The starting design is an 81-residue minibinder that rests its third helix against an N-acetyltransferase domain-containing protein. All structures and effects on binding described here come from computation, not from measurement.

Target sequence: MNLHIRPAIETDATLLPAIERSAAALFRRDPELAWLADAEVPDAAQHRARIRQQRVWVAVLEQRVCAFLDAEACGDALHIWEISVYAAAQGRGIGRRLLQTVAEQARRQGFAALTLSTFRQVPWNEPFYQRCGFVTLEGEQLDPRLQQVLAEEARHGLPAARRCAMRLEIANL

Starting binder: MTLAEKIVKDIEKAYDKAEEEYDDDEMIDEVEEEIENIFEDYGVDIEEMDEDDEEDREFLDIVYFAIYFYLGGNGEFFRKR

Modelled complex:
């Protein structure tokens, strides 16, 4: 598999909505979450703005951009907002490779951790991140910033009981 | 499945079949011809779609990405504005 991972450039932005829509189709496998498969995704202009303002990486498979990871510096953590792999490219370890590359780059930049929020027990969500070394945060482990992330998700209709925040320690990698 | 998703599945099937039956150059030509047949079978004319219309733009984004993913920059569809 000829795969490499690089920072996104602005011309990648036109490709990202289709990748995100394709990845969202997995939610059709979960009856309670199937409505997410048809939810609107950010358009190319929004992705271009994020490429300029945040940290975005793409995975390139056989010269095609097929996955991306969008992250933002939040104090000593790099928070992952989105990671998507095009459906036909799934099952090849690309998501794991993205996370590994981003973790190494974040460590070199002085971040202590990666954080994210995701769906509990959904196979391509919490269990996948656990296999990548993330730990689900409960109770007092959940700092005010991540509490606010989850609260905002609930205000926008995500079922709070199905959501969790996770953390990967990267300072000692 | 949406119309765009059905078309993407049919493009994938055409690609898989052509990859088994043809060498690289012939494969690309065969898949391009099958894509046009797929559009005709679904009654779709992508040249008449309006990129300023949200539904048409979403449809084109989905279908053009599939063509990009399977054919790369080597097909006629890649060269459309």

On that helix, Phe65 nestles against the target's Leu15, Ala18, Ile19 and Tyr86, while Tyr68 and Phe69 meet the target strand carrying Arg64. The binder's Glu58 and Ile62 lean on target Arg21, and Glu5, on the first helix, forms a salt bridge with target Arg28. Each variant is made from the baseline, the best design so far, and judged against it.

What happens with F65Y+F69G? The pair brings a large predicted loss, and the binder can no longer be placed reliably. Tyrosine adds a hydroxyl at a mostly nonpolar contact, while glycine removes the ring lying against target Tyr86 and Ala88 and may loosen the helix. Either could be responsible.

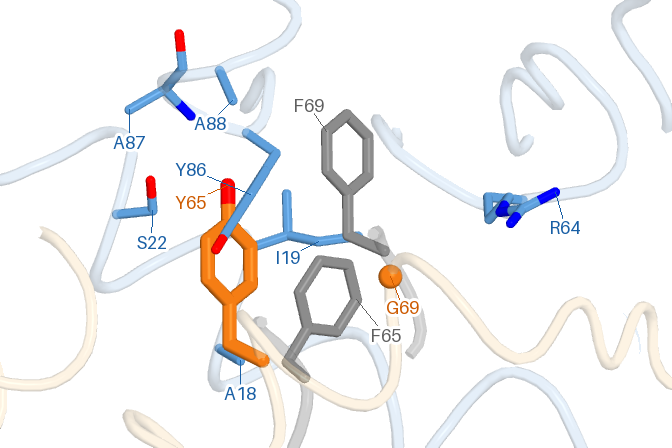
F65Y+F69G laid onto the baseline pose, with old side chains gray, new ones orange, and target residues, including Ile19, Tyr86 and Ala88, blue. The close-ups each come from a single predicted structure, whose polar contacts are dashed; the discussion ignores those that don't recur across predictions.

How does F69Y fare? It scores above the start and becomes the baseline. Tyr69 keeps the backbone hydrogen bond to target Arg64 and the packing against Tyr86 and Ala88, and now also presses against Arg64. That added contact plausibly explains the gain, since tyrosine suits arginine's long, polar-tipped side chain.

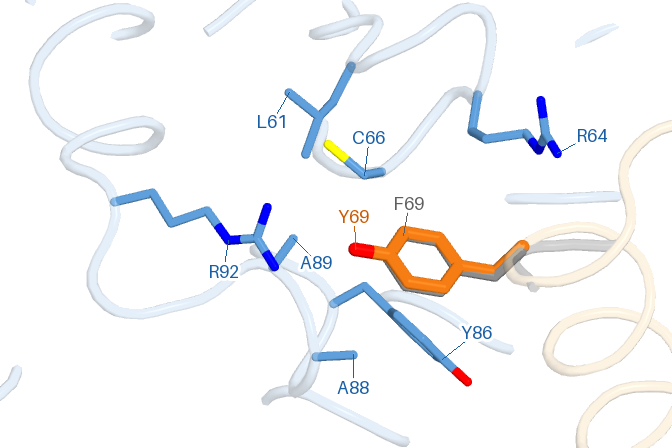
F69Y beside target Arg64, Tyr86 and Ala88.

What about Y69I+L71Q? This is predicted to be highly damaging, and no dependable pose emerges. Isoleucine lacks the ring that meets target Arg64, Tyr86 and Ala88, whereas the binder's Leu71 only grazes Arg64. Position 69 is the likelier cause, though the pair cannot prove it.

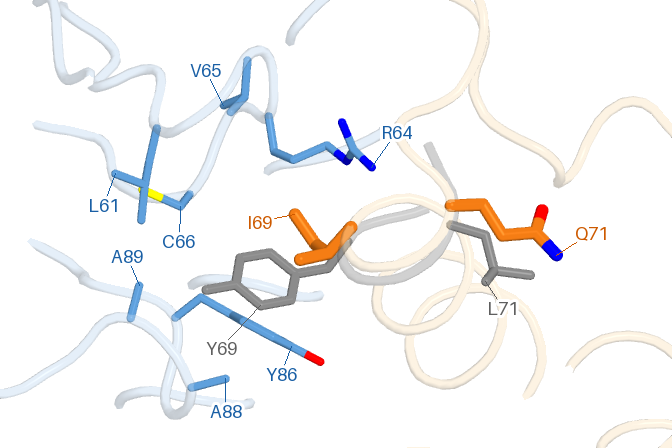
Y69I+L71Q overlaid on the baseline pose near target Arg64, Tyr86 and Ala88.

Can methionine serve at position 65, as F65M? The variant scores far below the baseline, with its placement uncertain. Methionine is hydrophobic but flexible, so the patch formed by target Leu15, Ala18, Ile19 and Tyr86 may need phenylalanine's flat, rigid shape.

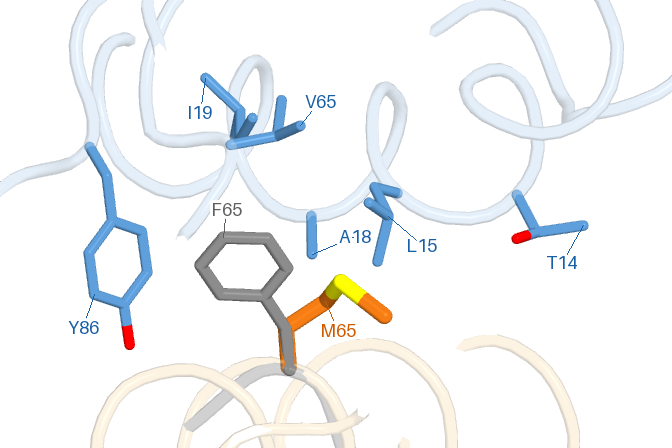
F65M on the baseline pose, with target Leu15, Ala18, Ile19 and Tyr86.

What does E58R+F65L do? It is predicted to destabilize the complex severely, leaving no trustworthy pose. Arginine puts a positive charge where Glu58 pairs with target Arg21, and leucine offers the nonpolar patch less surface than Phe65. Repulsion and poorer packing could both contribute.

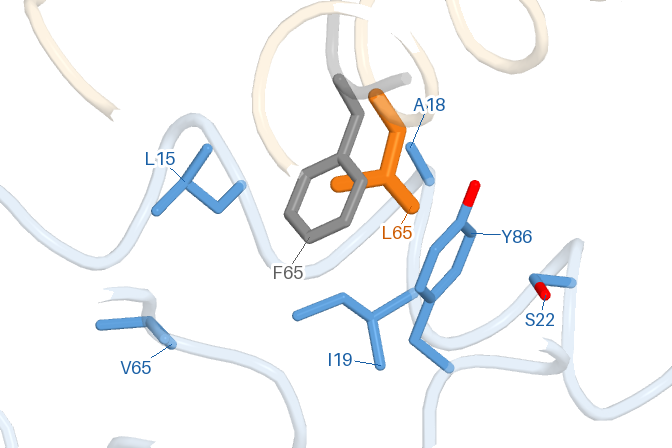
F65L among target Leu15, Ala18, Ile19 and Tyr86.

And I62E+F65M? The result is a large predicted loss, without a reliable binding arrangement. Glutamate replaces the isoleucine resting on target Arg21, but F65M already does comparable harm alone, so this says little about an acid at position 62.

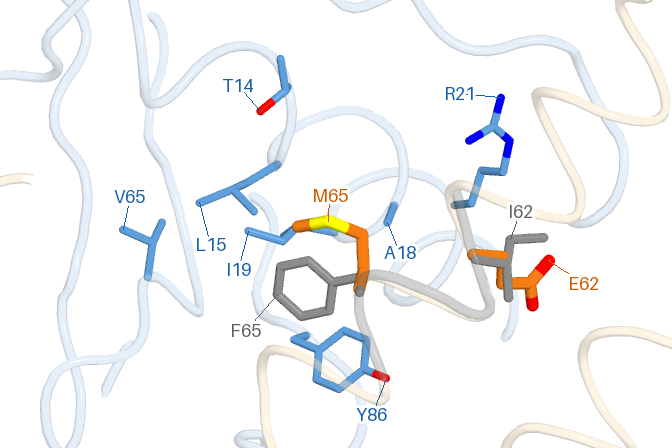
I62E+F65M superimposed on the baseline pose near target Leu15, Arg21 and Tyr86.

Where does D61N+F65Y land? It scores far below the baseline, and its position on the target is unresolved. In the baseline, the binder's Asp61 forms a salt bridge with target Arg21. Asparagine removes that charge while tyrosine makes the ring at 65 more polar, and their effects cannot be separated here.

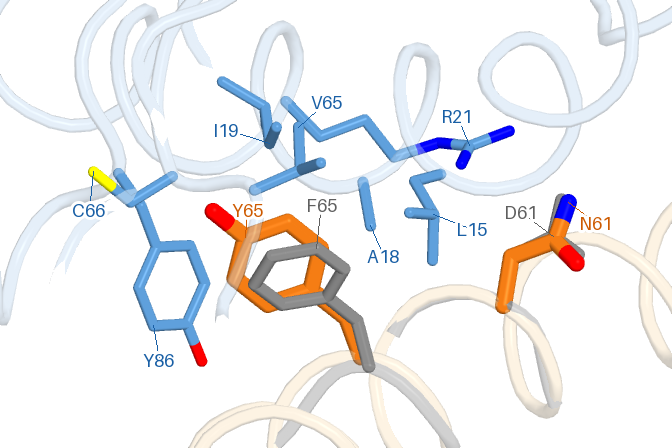
D61N+F65Y laid onto the baseline pose beside target Ile19, Arg21 and Tyr86.

What comes of E54D+E58A? The combination is predicted to be very damaging, with no clear pose. Aspartate shortens the side chain near target Glu40 but keeps the like charge, while alanine gives up Glu58's packing and salt bridge with target Arg21. Losing that pairing seems the likelier problem.

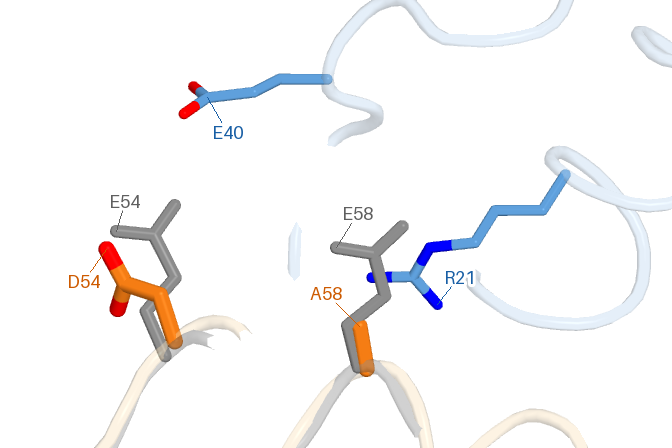
E54D+E58A on the baseline pose, with target Arg21 and Glu40.

How does the interface respond to Y69V? A steep predicted loss follows, and the binder's placement becomes doubtful. Valine is probably too short to cover target Arg64, Tyr86 and Ala88 as tyrosine does, and its branching near the backbone suits helices poorly.

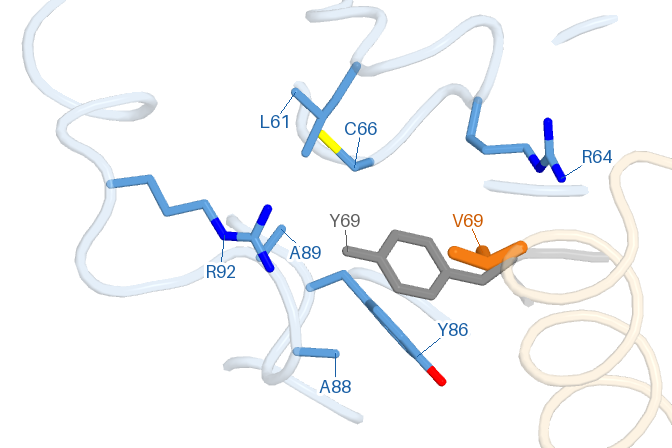
Y69V overlaid on the baseline pose by target Arg64, Tyr86 and Ala88.

What does F65Y do alone? It scores far below the baseline. Tyr65 still touches target Leu15, Ala18, Ile19 and Tyr86 and adds a hydrogen bond to the backbone of target Val65, while the binder's Glu5 comes near the like-charged target Asp38. These contacts do not readily explain so large a drop, though stripping water from the hydroxyl may cost more than the new bond repays.

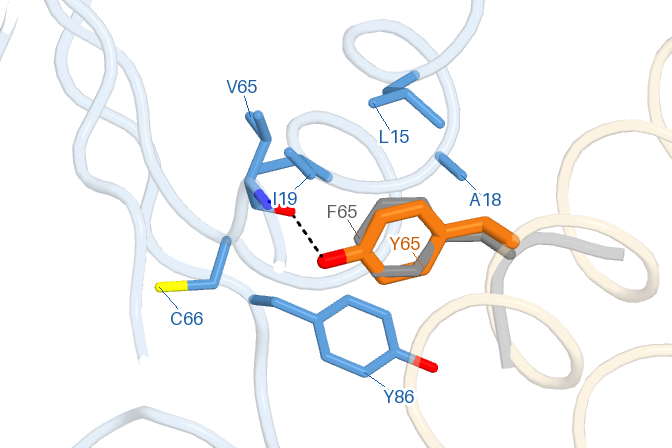
F65Y with target Leu15, Ile19, Val65 and Tyr86.

What about the pair F65Y+Y69M? It is predicted to destabilize the complex greatly, and yields no convincing pose. The hydroxyl at 65 could account for this alone, although methionine also removes the ring facing target Arg64, Tyr86 and Ala88.

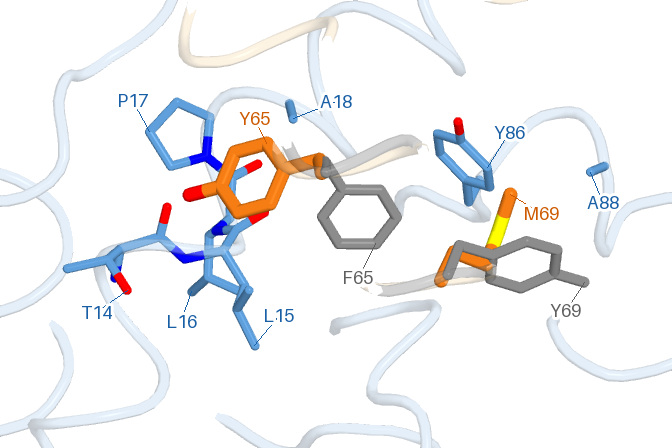
F65Y+Y69M superimposed on the baseline pose near target Leu15, Tyr86 and Ala88.

How does D61Y compare? It gives a large predicted loss, with the bound arrangement uncertain. A bulky neutral ring cannot reproduce Asp61's salt bridge to target Arg21, so lost charge, added size or both may be to blame.

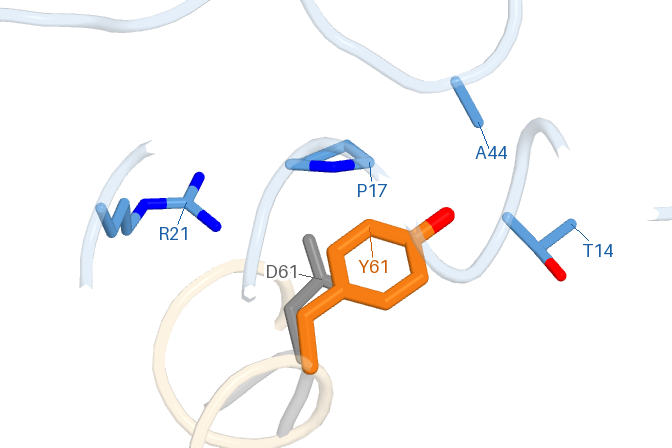
D61Y on the baseline pose near target Thr14, Pro17 and Arg21.

What is the effect of Y68S? The mutation is predicted to be severely damaging, and the binder finds no dependable position. Tyr68 lies against target Leu15 and Arg64 and makes hydrogen bonds with Arg64 and the backbone of Val65. Serine keeps a hydroxyl but probably lacks the reach and surface to do the same job.

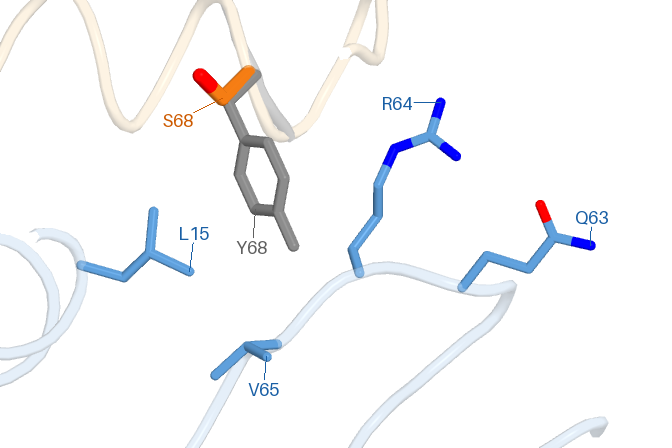
Y68S laid onto the baseline pose beside target Leu15, Arg64 and Val65.

And F65E? This scores far below the baseline, with no reliable pose. Glutamate would bring a charge into the patch around target Leu15 and Ile19, which likely offers little to compensate for burying it.

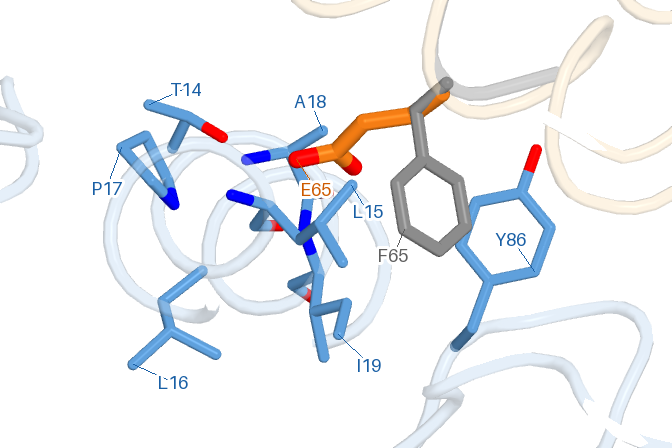
F65E overlaid on the baseline pose among target Leu15, Ala18, Ile19 and Tyr86.

What happens with E58D+I62D? The pair brings a large predicted gain and joins F69Y in the baseline. Asp58 preserves the packing and salt bridge with target Arg21, while Asp62 keeps isoleucine's contact with that arginine and adds a salt bridge of its own. Better charge matching is a plausible reason, although neither mutation is tested alone.

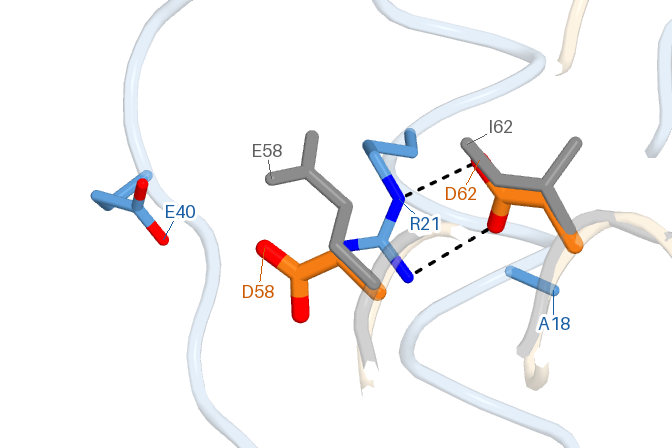
E58D+I62D with target Ala18, Arg21 and Glu40.

How does Y69E fare on this baseline? It is predicted to be strongly destabilizing, leaving the pose in doubt. An acid might seem a natural partner for target Arg64, but it apparently cannot replace a ring that spans Arg64, Tyr86 and Ala88.

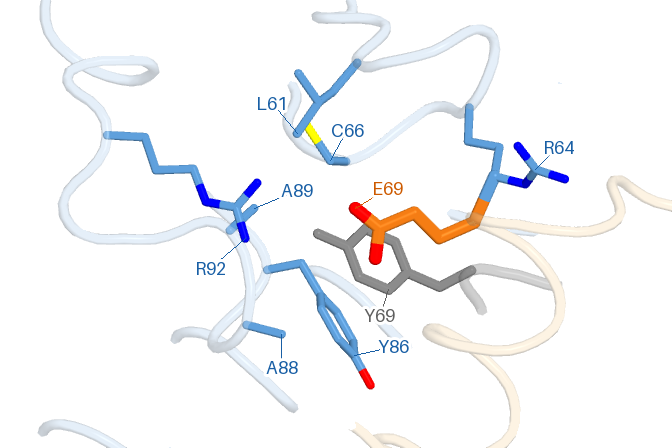
Y69E near target Arg64, Tyr86 and Ala88.

What does E5D+D62E do? It scores far below the baseline, despite conserving charge. Asp5 only brushes target Arg28, losing Glu5's salt bridge, whereas Glu62 retains the packing and salt bridge with target Arg21. This points to the shorter reach at position 5, though a cost from the longer acid at 62 cannot be excluded.

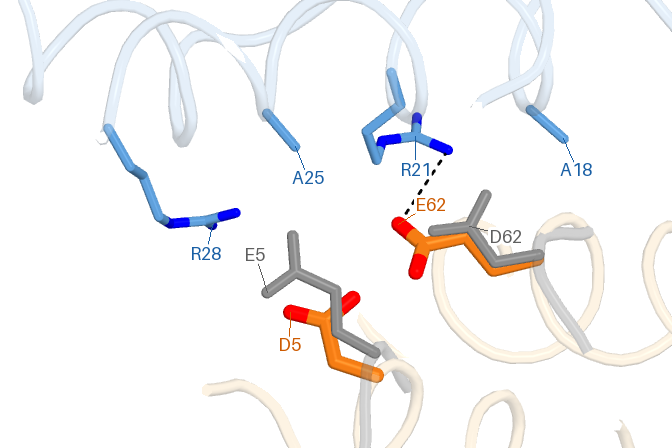
E5D+D62E with target Arg21 and Arg28.

The best design overall is E58D+I62D+F69Y, which scores far above the start and has a confidently predicted interface.

Final binder: MTLAEKIVKDIEKAYDKAEEEYDDDEMIDEVEEEIENIFEDYGVDIEEMDEDDEEDRDFLDDVYFAIYYYLGGNGEFFRKR

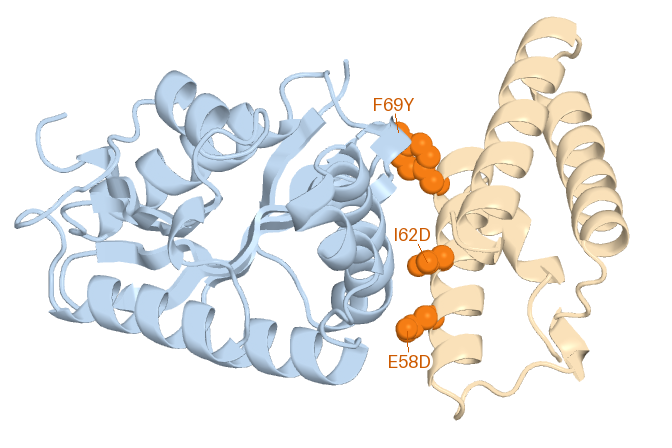
The whole final complex, with the target pale blue, the binder pale orange, and the side chains changed by E58D+I62D+F69Y as orange spheres.

For this target, the predictions favor a helix with an aromatic cluster next to an acidic one. Binder position 65 wants phenylalanine against target Leu15, Ala18, Ile19 and Tyr86, where even tyrosine is a large predicted loss. Tyrosines suit positions 68 and 69, along the target strand bearing Arg64. Around target Arg21, the preferred combination is aspartate at 58 and 62 with Asp61 retained, and glutamate at position 5 appears to supply the reach to target Arg28. The predictions argue against trading the rings for small, aliphatic or charged side chains, and against removing or reversing the negative charges that face the target's arginines.